# Shaping a minibinder against TsaE

The target is TsaE, a tRNA threonylcarbamoyladenosine biosynthesis protein from an unclassified Candidatus Dependentiae bacterium.

Target sequence: MKIFFELKDLDKIIKEYILPFMNKKKIFLFKGALGVGKTTLIKQIMKNCGIKELITSPTFNYVNNYKSEKNVDFYHFDLYRLDSQDSFLNLGFDEYLYKKNSYSFIEWPDVIHNITNNIELRDEICFLELSFIDNNFEKRMLVIS

Our starting binder, 73 residues long: MPPSEMTPEELMADFESVAKETLSPAKYEKHMADLRQMARALAGNRAELQAELADVVESAREYREEQRRERQQ

A model of the two together, with the target as the first chain:
Amino acid sequence: MKIFFELKDLDKIIKEYILPFMNKKKIFLFKGALGVGKTTLIKQIMKNCGIKELITSPTFNYVNNYKSEKNVDFYHFDLYRLDSQDSFLNLGFDEYLYKKNSYSFIEWPDVIHNITNNIELRDEICFLELSFIDNNFEKRMLVIS
Amino acid sequence: MPPSEMTPEELMADFESVAKETLSPAKYEKHMADLRQMARALAGNRAELQAELADVVESAREYREEQRRERQQ
């Protein structure tokens, strides 16, 4: 599914095309170039889900944890600086992916592709790819699969 | 002053001020620990540190404004 939008319309895109998948999908993998808006999109998704806490990028600490008013756990990963899948496992981050009543939003997921391809997780995964359109940095394309 | 025009030192001070106003002590300490880790990771790259801190301060200032709007409703 391809969606073309401007960043000012992000909240509308989340409500129409992302929130409906959260009944079936628990792990959301975000691909896209640096600066394309993956973190902004994730922050806005979590705000739409009732996260009232200060949301900041986990680029240097790998994961931030939040809890909604409905007691649902939200995990925001940024794996850009992670050197290996073994580091992910040694830090115990795989446990988050199996937690009941939770959602995981993962930036730069390629380093853990073997974990995310596991048969126990595959059906719970939604792929999101965000890209610039031409030279207009206010315009985006979102591909959901 | 826009965060993009501030030094790393000014950004850290601004974050501390905003965070003390808006966060519980536990959340304040967690965010400060994260920023110290960022500063260590970027010790040799002042431009990247400035950019990352500016993003954090922007988020913190937006959070403060959201809380202020909620109190007015």

The target's site is mostly loop, with hydrophobic Leu54 and Phe60 among polar neighbours, while a helix supplies Lys43 and Lys47. Every structure and outcome here is computed, with designs judged by their predicted interfaces and no affinity measured.

Each trial makes swaps in the template, our best design so far. Target residues are marked as such; all others are the binder's.

## Trial 1

Problem: Met38 rests on target Phe60. Tyr63 lies against target Glu53 and Leu54 and hydrogen-bonds to the target's Lys52 backbone. Does M38E+Y63A help or hurt predicted binding?

Solution: It hurts badly, leaving no reliable pose. Both swaps remove hydrophobic packing, so either could be responsible.

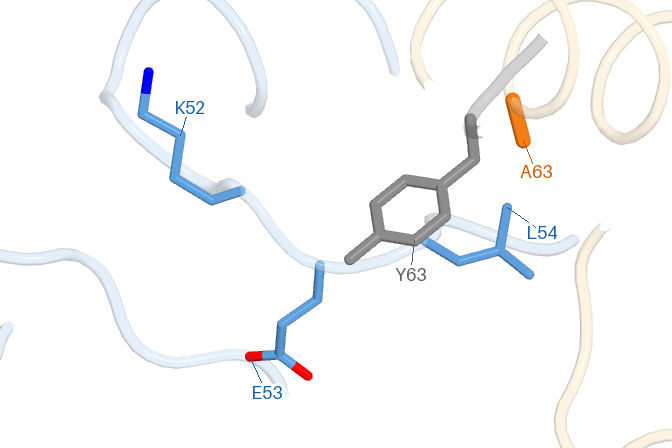
Y63A beside target Lys52, Glu53 and Leu54, with the old side chain gray, the new one orange and target residues blue. The close-ups each come from a single predicted structure, whose polar contacts are dashed; a bond that most other predictions lack is treated as absent in the text.

## Trial 2

Problem: Leu23, like Tyr63, touches target Leu54, and Glu70 grazes target Lys52. Briefly: L23M+Y63Q+E70R and predicted binding?

Solution: Greatly impaired, and the binder cannot be placed with confidence. Glutamine can hydrogen-bond, but probably cannot replace the ring's broad surface.

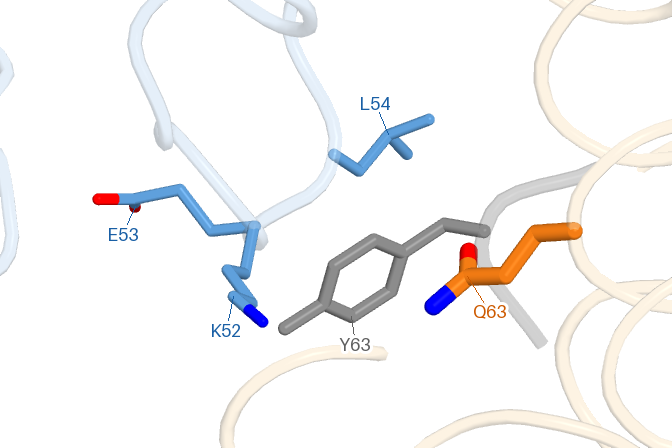
Y63Q beside target Lys52, Glu53 and Leu54.

## Trial 3

Problem: Leu42 meets target Phe60, Asp55 has no lasting partner, and Tyr63 covers target Leu54. Should we expect L42I+D55T+Y63N to be a downgrade from the template?

Solution: Yes, a predicted downgrade, with uncertain docking. Losing Tyr63 is the common thread so far, though it never changes alone.

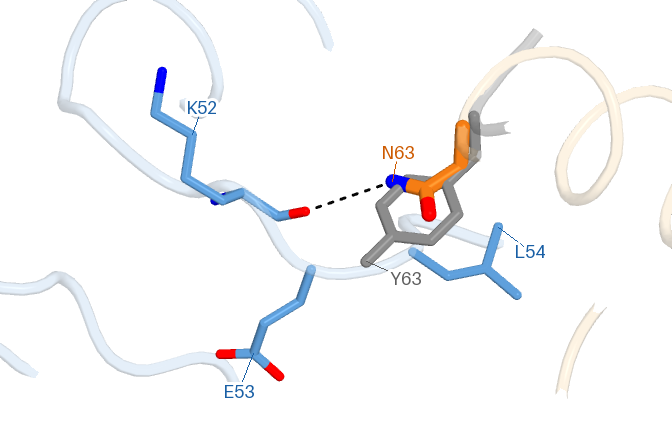
Y63N beside target Lys52, Glu53 and Leu54.

## Trial 4

Problem: Ala19 makes no regular contact, His31 leans on target Leu54 and Thr56, and Asp34 brushes target Asn61 and Asn64. Is A19L+H31F+D34S a predicted improvement?

Solution: No, it's a step backward. Without a dependable pose, contacts cannot tell us why.

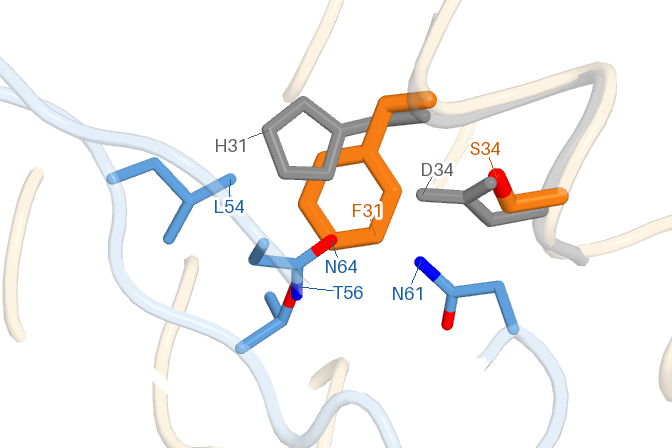
H31F+D34S overlaid on the template's pose, with target Leu54, Thr56, Asn61 and Asn64.

## Trial 5

Problem: Asp34 skims target Asn61 and Asn64, while Leu42 presses on target Phe60. Does D34Y+L42Y gain or lose predicted affinity?

Solution: It loses predicted affinity, and no clear binding mode emerges. Perhaps two bulky rings crowd this face of the binder's second helix.

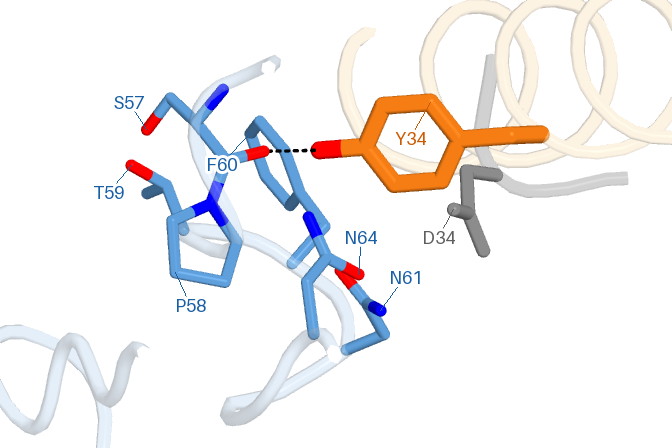
D34Y with target Ser57 through Asn61, and Asn64.

## Trial 6

Problem: Val56 just reaches target Thr56, Ser59 hydrogen-bonds to target Lys43, and Glu66 forms a salt bridge with target Lys47. Would V56A+S59K+E66R help or hurt the modelled interaction?

Solution: Hurt, severely, with no trustworthy placement. The likely trouble is repulsion between the new positive charges and the target's lysines.

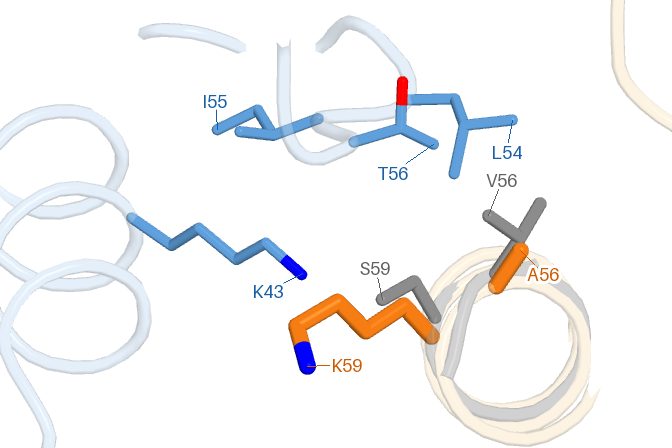
V56A+S59K overlaid on the template's pose, with target Lys43, Leu54, Ile55 and Thr56.

## Trial 7

Problem: Gln37 hydrogen-bonds to the target's Phe60 backbone and touches target Asn61; Glu48 grazes target Phe60. Does Q37E+E48G help or hurt predicted binding?

Solution: Neither, so the template stays. Glu37 only brushes target Phe60, and Gly48 holds no contact, suggesting that the glutamine's hydrogen bond contributes little.

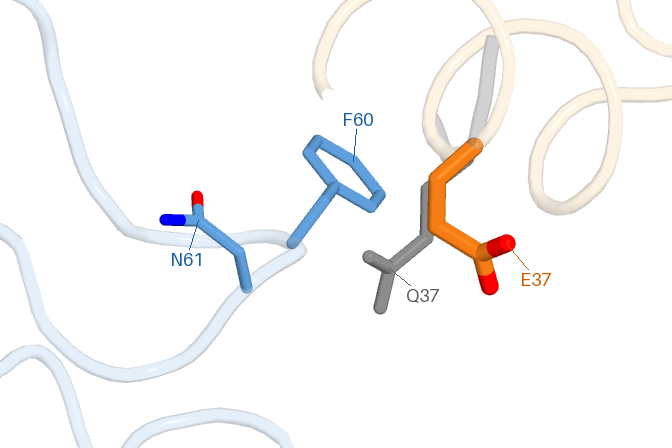
Q37E beside target Phe60 and Asn61.

## Trial 8

Problem: Phe15 sits on target Leu54, Gln37 meets target Phe60 and Asn61, and Arg46 lacks a stable partner. Briefly: F15Y+Q37E+R46I and predicted binding?

Solution: Sharply impaired, with the pose unresolved. Since trial 7 tolerates Q37E, suspicion falls on the other swaps, especially F15Y, which may push a hydroxyl into a hydrophobic contact.

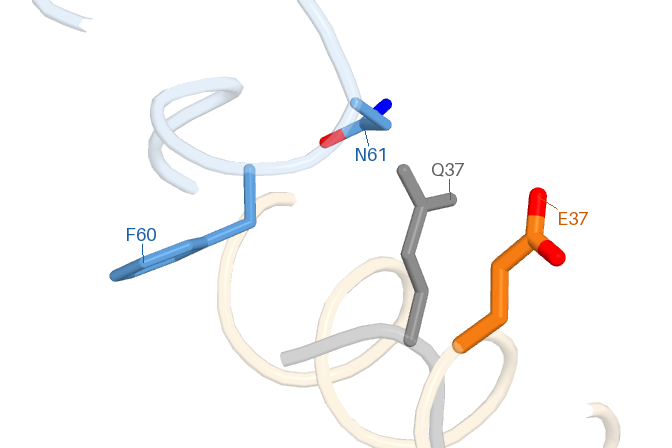
Q37E overlaid on the template's pose, with target Phe60 and Asn61.

## Trial 9

Problem: Asp34 lightly touches target Asn61 and Asn64, and Leu42 lies against target Phe60. Should we expect D34R+L42A to be a downgrade?

Solution: No, a predicted upgrade, and our new template. Arg34 rests against target Asn64 and hydrogen-bonds to it, while Ala42 still reaches target Phe60. Lys30 trades target Asn64 for a salt bridge with target Glu53 and a bond to the target's Asn65 backbone, and Gln37 loses its hydrogen bond. Arginine's reach may help, though neither swap is tested alone.

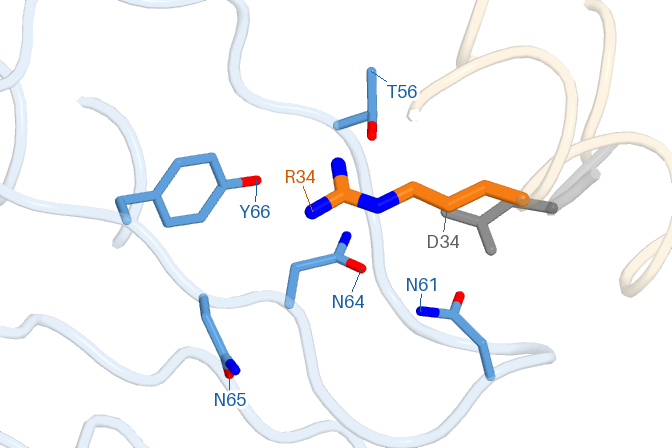
D34R with target Thr56, Asn61, Asn64, Asn65 and Tyr66.

## Trial 10

Problem: Glu52 lies on target Thr59 and Phe60, and Asp55 skims target Lys43 and Ser57. Is E52K+D55Y a predicted improvement?

Solution: No, it's a long step backward. No convincing complex emerges, so contacts offer no explanation, and we cannot single out either swap.

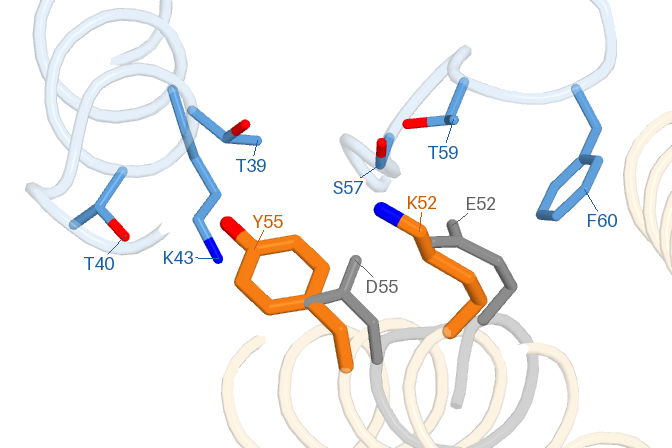
E52K+D55Y with target Thr39, Thr40, Lys43, Ser57, Thr59 and Phe60.

## Trial 11

Problem: Gln37 touches target Asn61, and Glu52 meets target Thr59 and Phe60. Does Q37G+E52K gain or lose computed affinity?

Solution: It loses computed affinity. Lys52 keeps the same partners, but Gly37 has none. Although Ala60 gains target Leu54, Ala42 leaves target Phe60 and Lys30 loses its salt bridge, which may explain the decline.

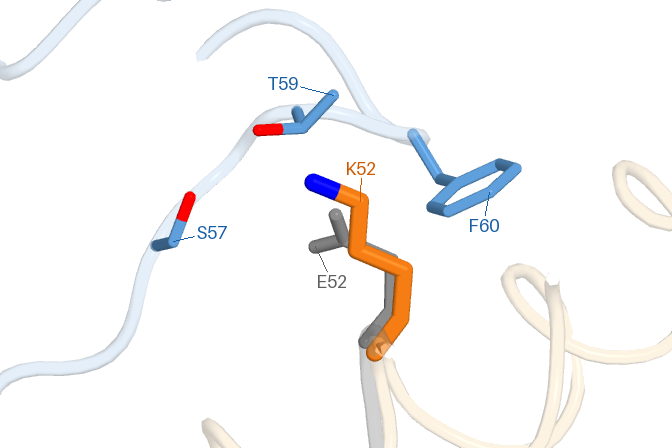
E52K beside target Ser57, Thr59 and Phe60.

## Trial 12

Problem: Ala51 has no regular partner, Asp55 grazes target Lys43 and Ser57, and Val56 rests on target Thr56. Would A51L+D55Y+V56D help or hurt the modelled interaction?

Solution: Help, and this becomes the template. Tyr55 spreads over target Thr39, Thr56 and Ser57. Asp56 keeps target Thr56 and hydrogen-bonds to the target's Ser57 backbone, while Leu51 stays unengaged. Glu52 gains hydrogen bonds to target Ser57 and Thr59, and Ser59 to the target's Ile55 backbone.

This closer fit along the loop seems to outweigh the salt bridges that Lys27 and Lys30 lose with target Glu53. Notice that D55Y also appears in trial 10: a swap's company matters.

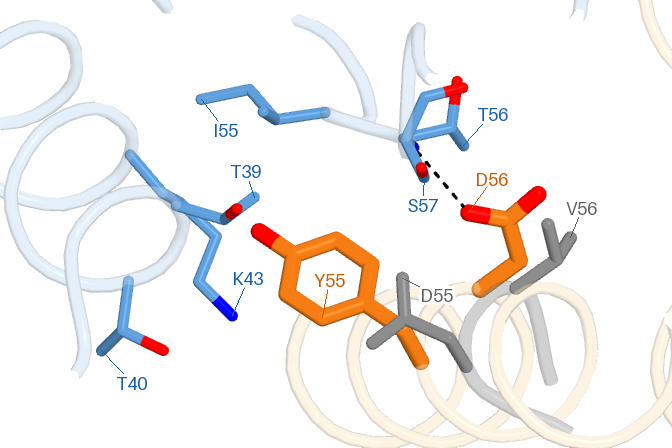
D55Y+V56D with target Thr39, Thr40, Lys43, Ile55, Thr56 and Ser57.

## Trial 13

Problem: Arg34 now hydrogen-bonds to target Thr56, Ala42 touches target Phe60, and Tyr55 covers target Thr39, Thr56 and Ser57. Does R34S+A42L+Y55D help or hurt predicted binding?

Solution: It hurts greatly, and the binder's position becomes uncertain. Serine and aspartate are probably too short to replace the arginine and tyrosine contacts.

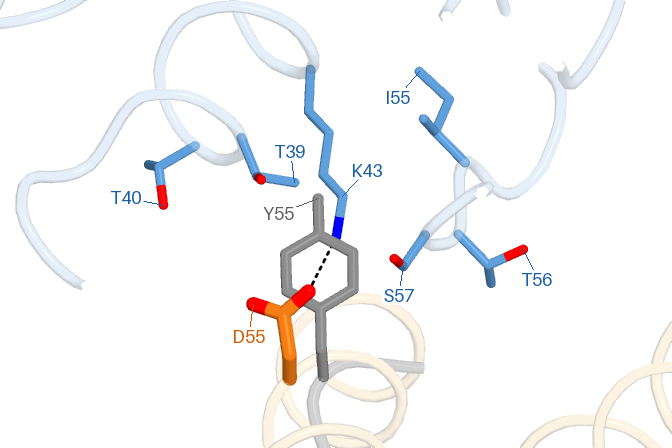
Y55D with target Thr39, Thr40, Lys43, Ile55, Thr56 and Ser57.

## Trial 14

Problem: Gln37 now lacks a steady partner, and Glu48 forms a salt bridge with target Arg81. Glu52 hydrogen-bonds to target Ser57 and Thr59 and touches target Phe60. Briefly: Q37G+E48M+E52K and predicted binding?

Solution: Improved, and all three swaps enter the template. Met48 nestles among target Leu34, Phe60 and Tyr80, and Leu51 now reaches target Leu34. Lys52 lies along target Thr59 and Phe60, hydrogen-bonding to the threonine; Gly37 stays unengaged.

Because Q37G+E52K loses in trial 11, methionine's hydrophobic packing is an attractive explanation. But the template has also changed since then, so its effect is not isolated.

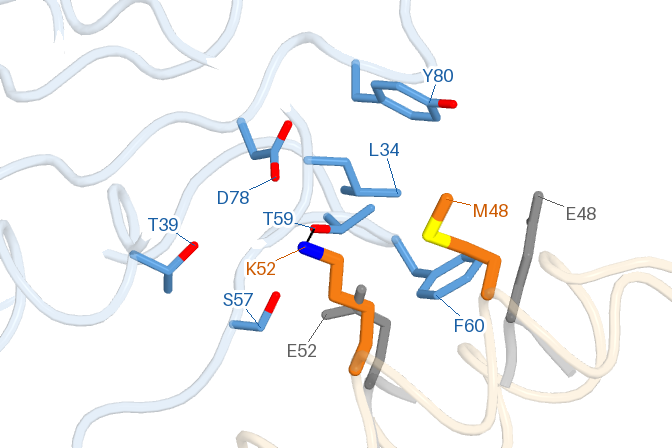
E48M+E52K with target Leu34, Thr39, Ser57, Thr59, Phe60, Asp78 and Tyr80.

## Trial 15

Problem: Met12 and Val18, in the first helix, make no lasting target contact, while Ala42 meets target Phe60. Should we expect M12E+V18A+A42L to be a downgrade?

Solution: No, essentially a lateral move in the prediction, and the template stays. Leu42 only brushes target Thr59 and Arg81, and Met38 leaves target Phe60. Gains elsewhere, including a salt bridge from Lys52 to target Asp78, may compensate.

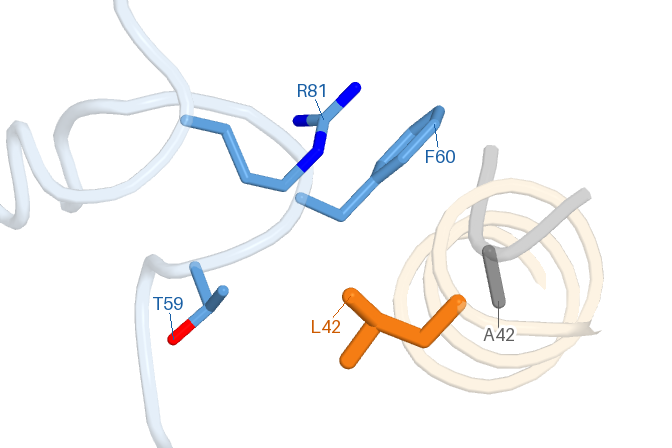
A42L beside target Thr59, Phe60 and Arg81.

## Trial 16

Problem: Met48 sits among target Leu34, Phe60 and Tyr80; Asp56 engages target Thr56 and Ser57; Tyr63 covers target Glu53 and Leu54. Is M48F+D56Y+Y63T a predicted improvement?

Solution: No, it's a large step backward. Phe48 keeps methionine's partners and Tyr56 keeps the bond to the target's Ser57 backbone, but Thr63 scarcely reaches target Lys47, Glu53 and Leu54. The missing Tyr63 ring is again a plausible cause, although Phe15, Arg34 and Ala41 also lose contacts.

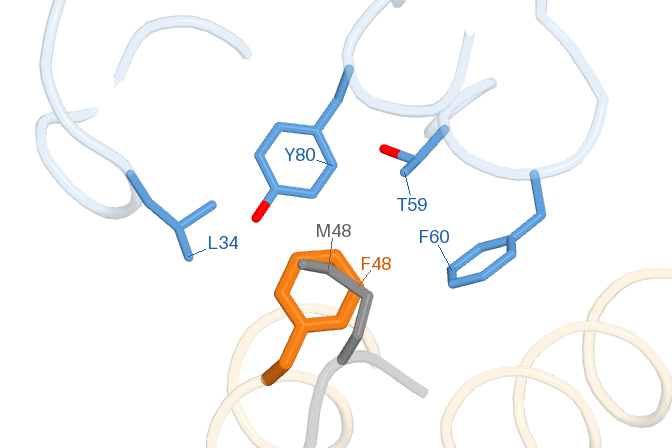
M48F with target Leu34, Thr59, Phe60 and Tyr80.

## Trial 17

Problem: Phe15 rests on target Leu54 and Thr56, Met48 on target Leu34, Phe60 and Tyr80, and Asp56 bonds to the target's Ser57 backbone. Does F15R+M48I+D56G gain or lose predicted affinity?

Solution: It loses predicted affinity heavily, with no settled pose. Arginine probably suits the target's Leu54 poorly, and glycine may loosen the binder's third helix.

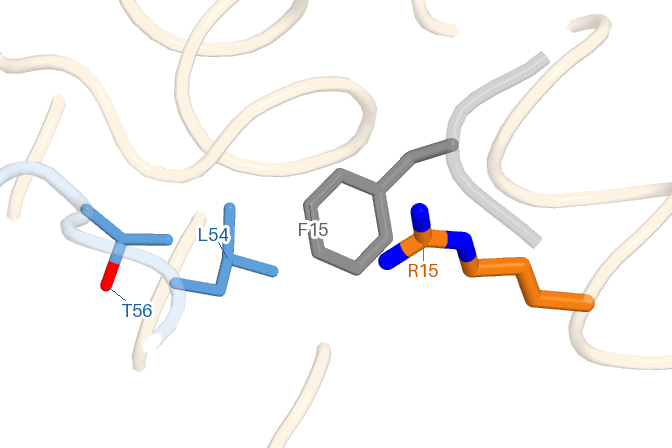
F15R overlaid on the template's pose, with target Leu54 and Thr56.

## Trial 18

Problem: Phe15 covers target Leu54 and Thr56. Ala41 touches target Phe60, its backbone bonding to target Arg81, and Glu62 pairs with target Lys43 and Lys47. Would F15I+A41I+E62D help or hurt the modelled interaction?

Solution: Hurt, by a wide margin. Ile15 loses steady contact, Ile41 merely grazes target Phe60 and Arg81, and the shorter Asp62 bridges only to target Lys43. His31 also leaves target Leu54. These losses probably outweigh a new salt bridge between Lys52 and target Asp78.

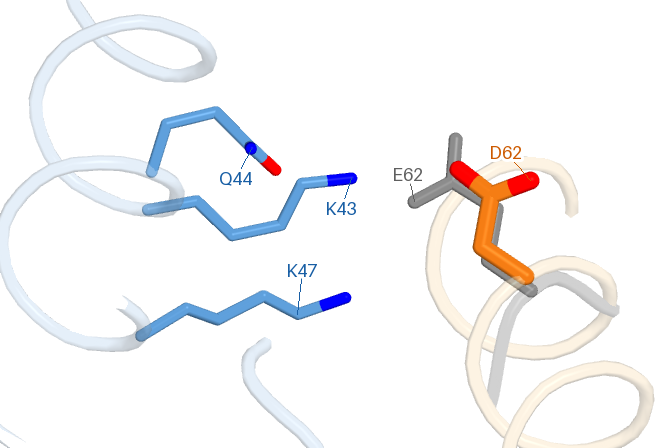
E62D beside target Lys43, Gln44 and Lys47.

## What does this target want?

The best design comes from trial 14 and carries D34R+Q37G+L42A+E48M+A51L+E52K+D55Y+V56D. It is predicted to be far better than the start, with a confidently modelled interface.

Final sequence: MPPSEMTPEELMADFESVAKETLSPAKYEKHMARLRGMARAAAGNRAMLQLKLAYDVESAREYREEQRRERQQ

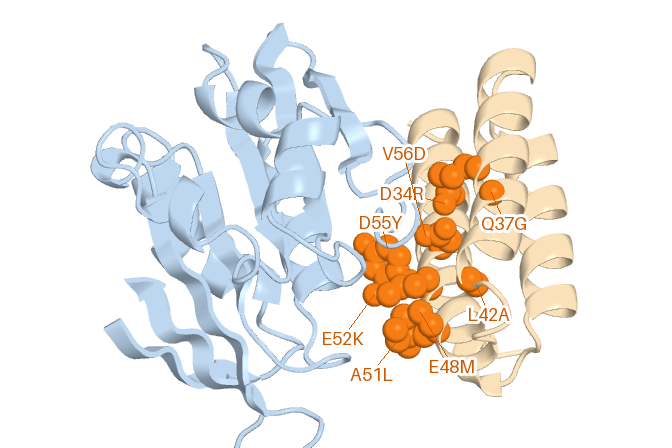
The final complex, with the target pale blue, the binder pale orange and side chains changed from the start as orange spheres.

The predictions favor covering two hydrophobic patches. Around target Leu54 sit Phe15, Leu23, His31, Ala60 and Tyr63. Every variant replacing Phe15 or Tyr63 fares worse, though always alongside other swaps. Around target Phe60 sit Met38, small Ala41 and Ala42, and flexible Met48, which extends to target Leu34 and Tyr80 with Leu51 beside it.

Along the intervening loop, they favor side chains that combine packing with hydrogen-bonding ability: long Arg34 against target Thr56, Lys52 at target Thr59, aromatic Tyr55 reaching target Thr39, and short, polar Asp56 and Ser59 bonding to the target's backbone. Facing target Lys43 and Lys47, they favor the acidic pair Glu62 and Glu66.

The predictions argue against removing the rings at binder positions 15 and 63, putting charge at positions 15 or 38, and pointing positive side chains at the target's helical lysines. They also caution against discarding a swap after one setback, since Q37G, E52K and D55Y each appear in a losing variant before joining the best design.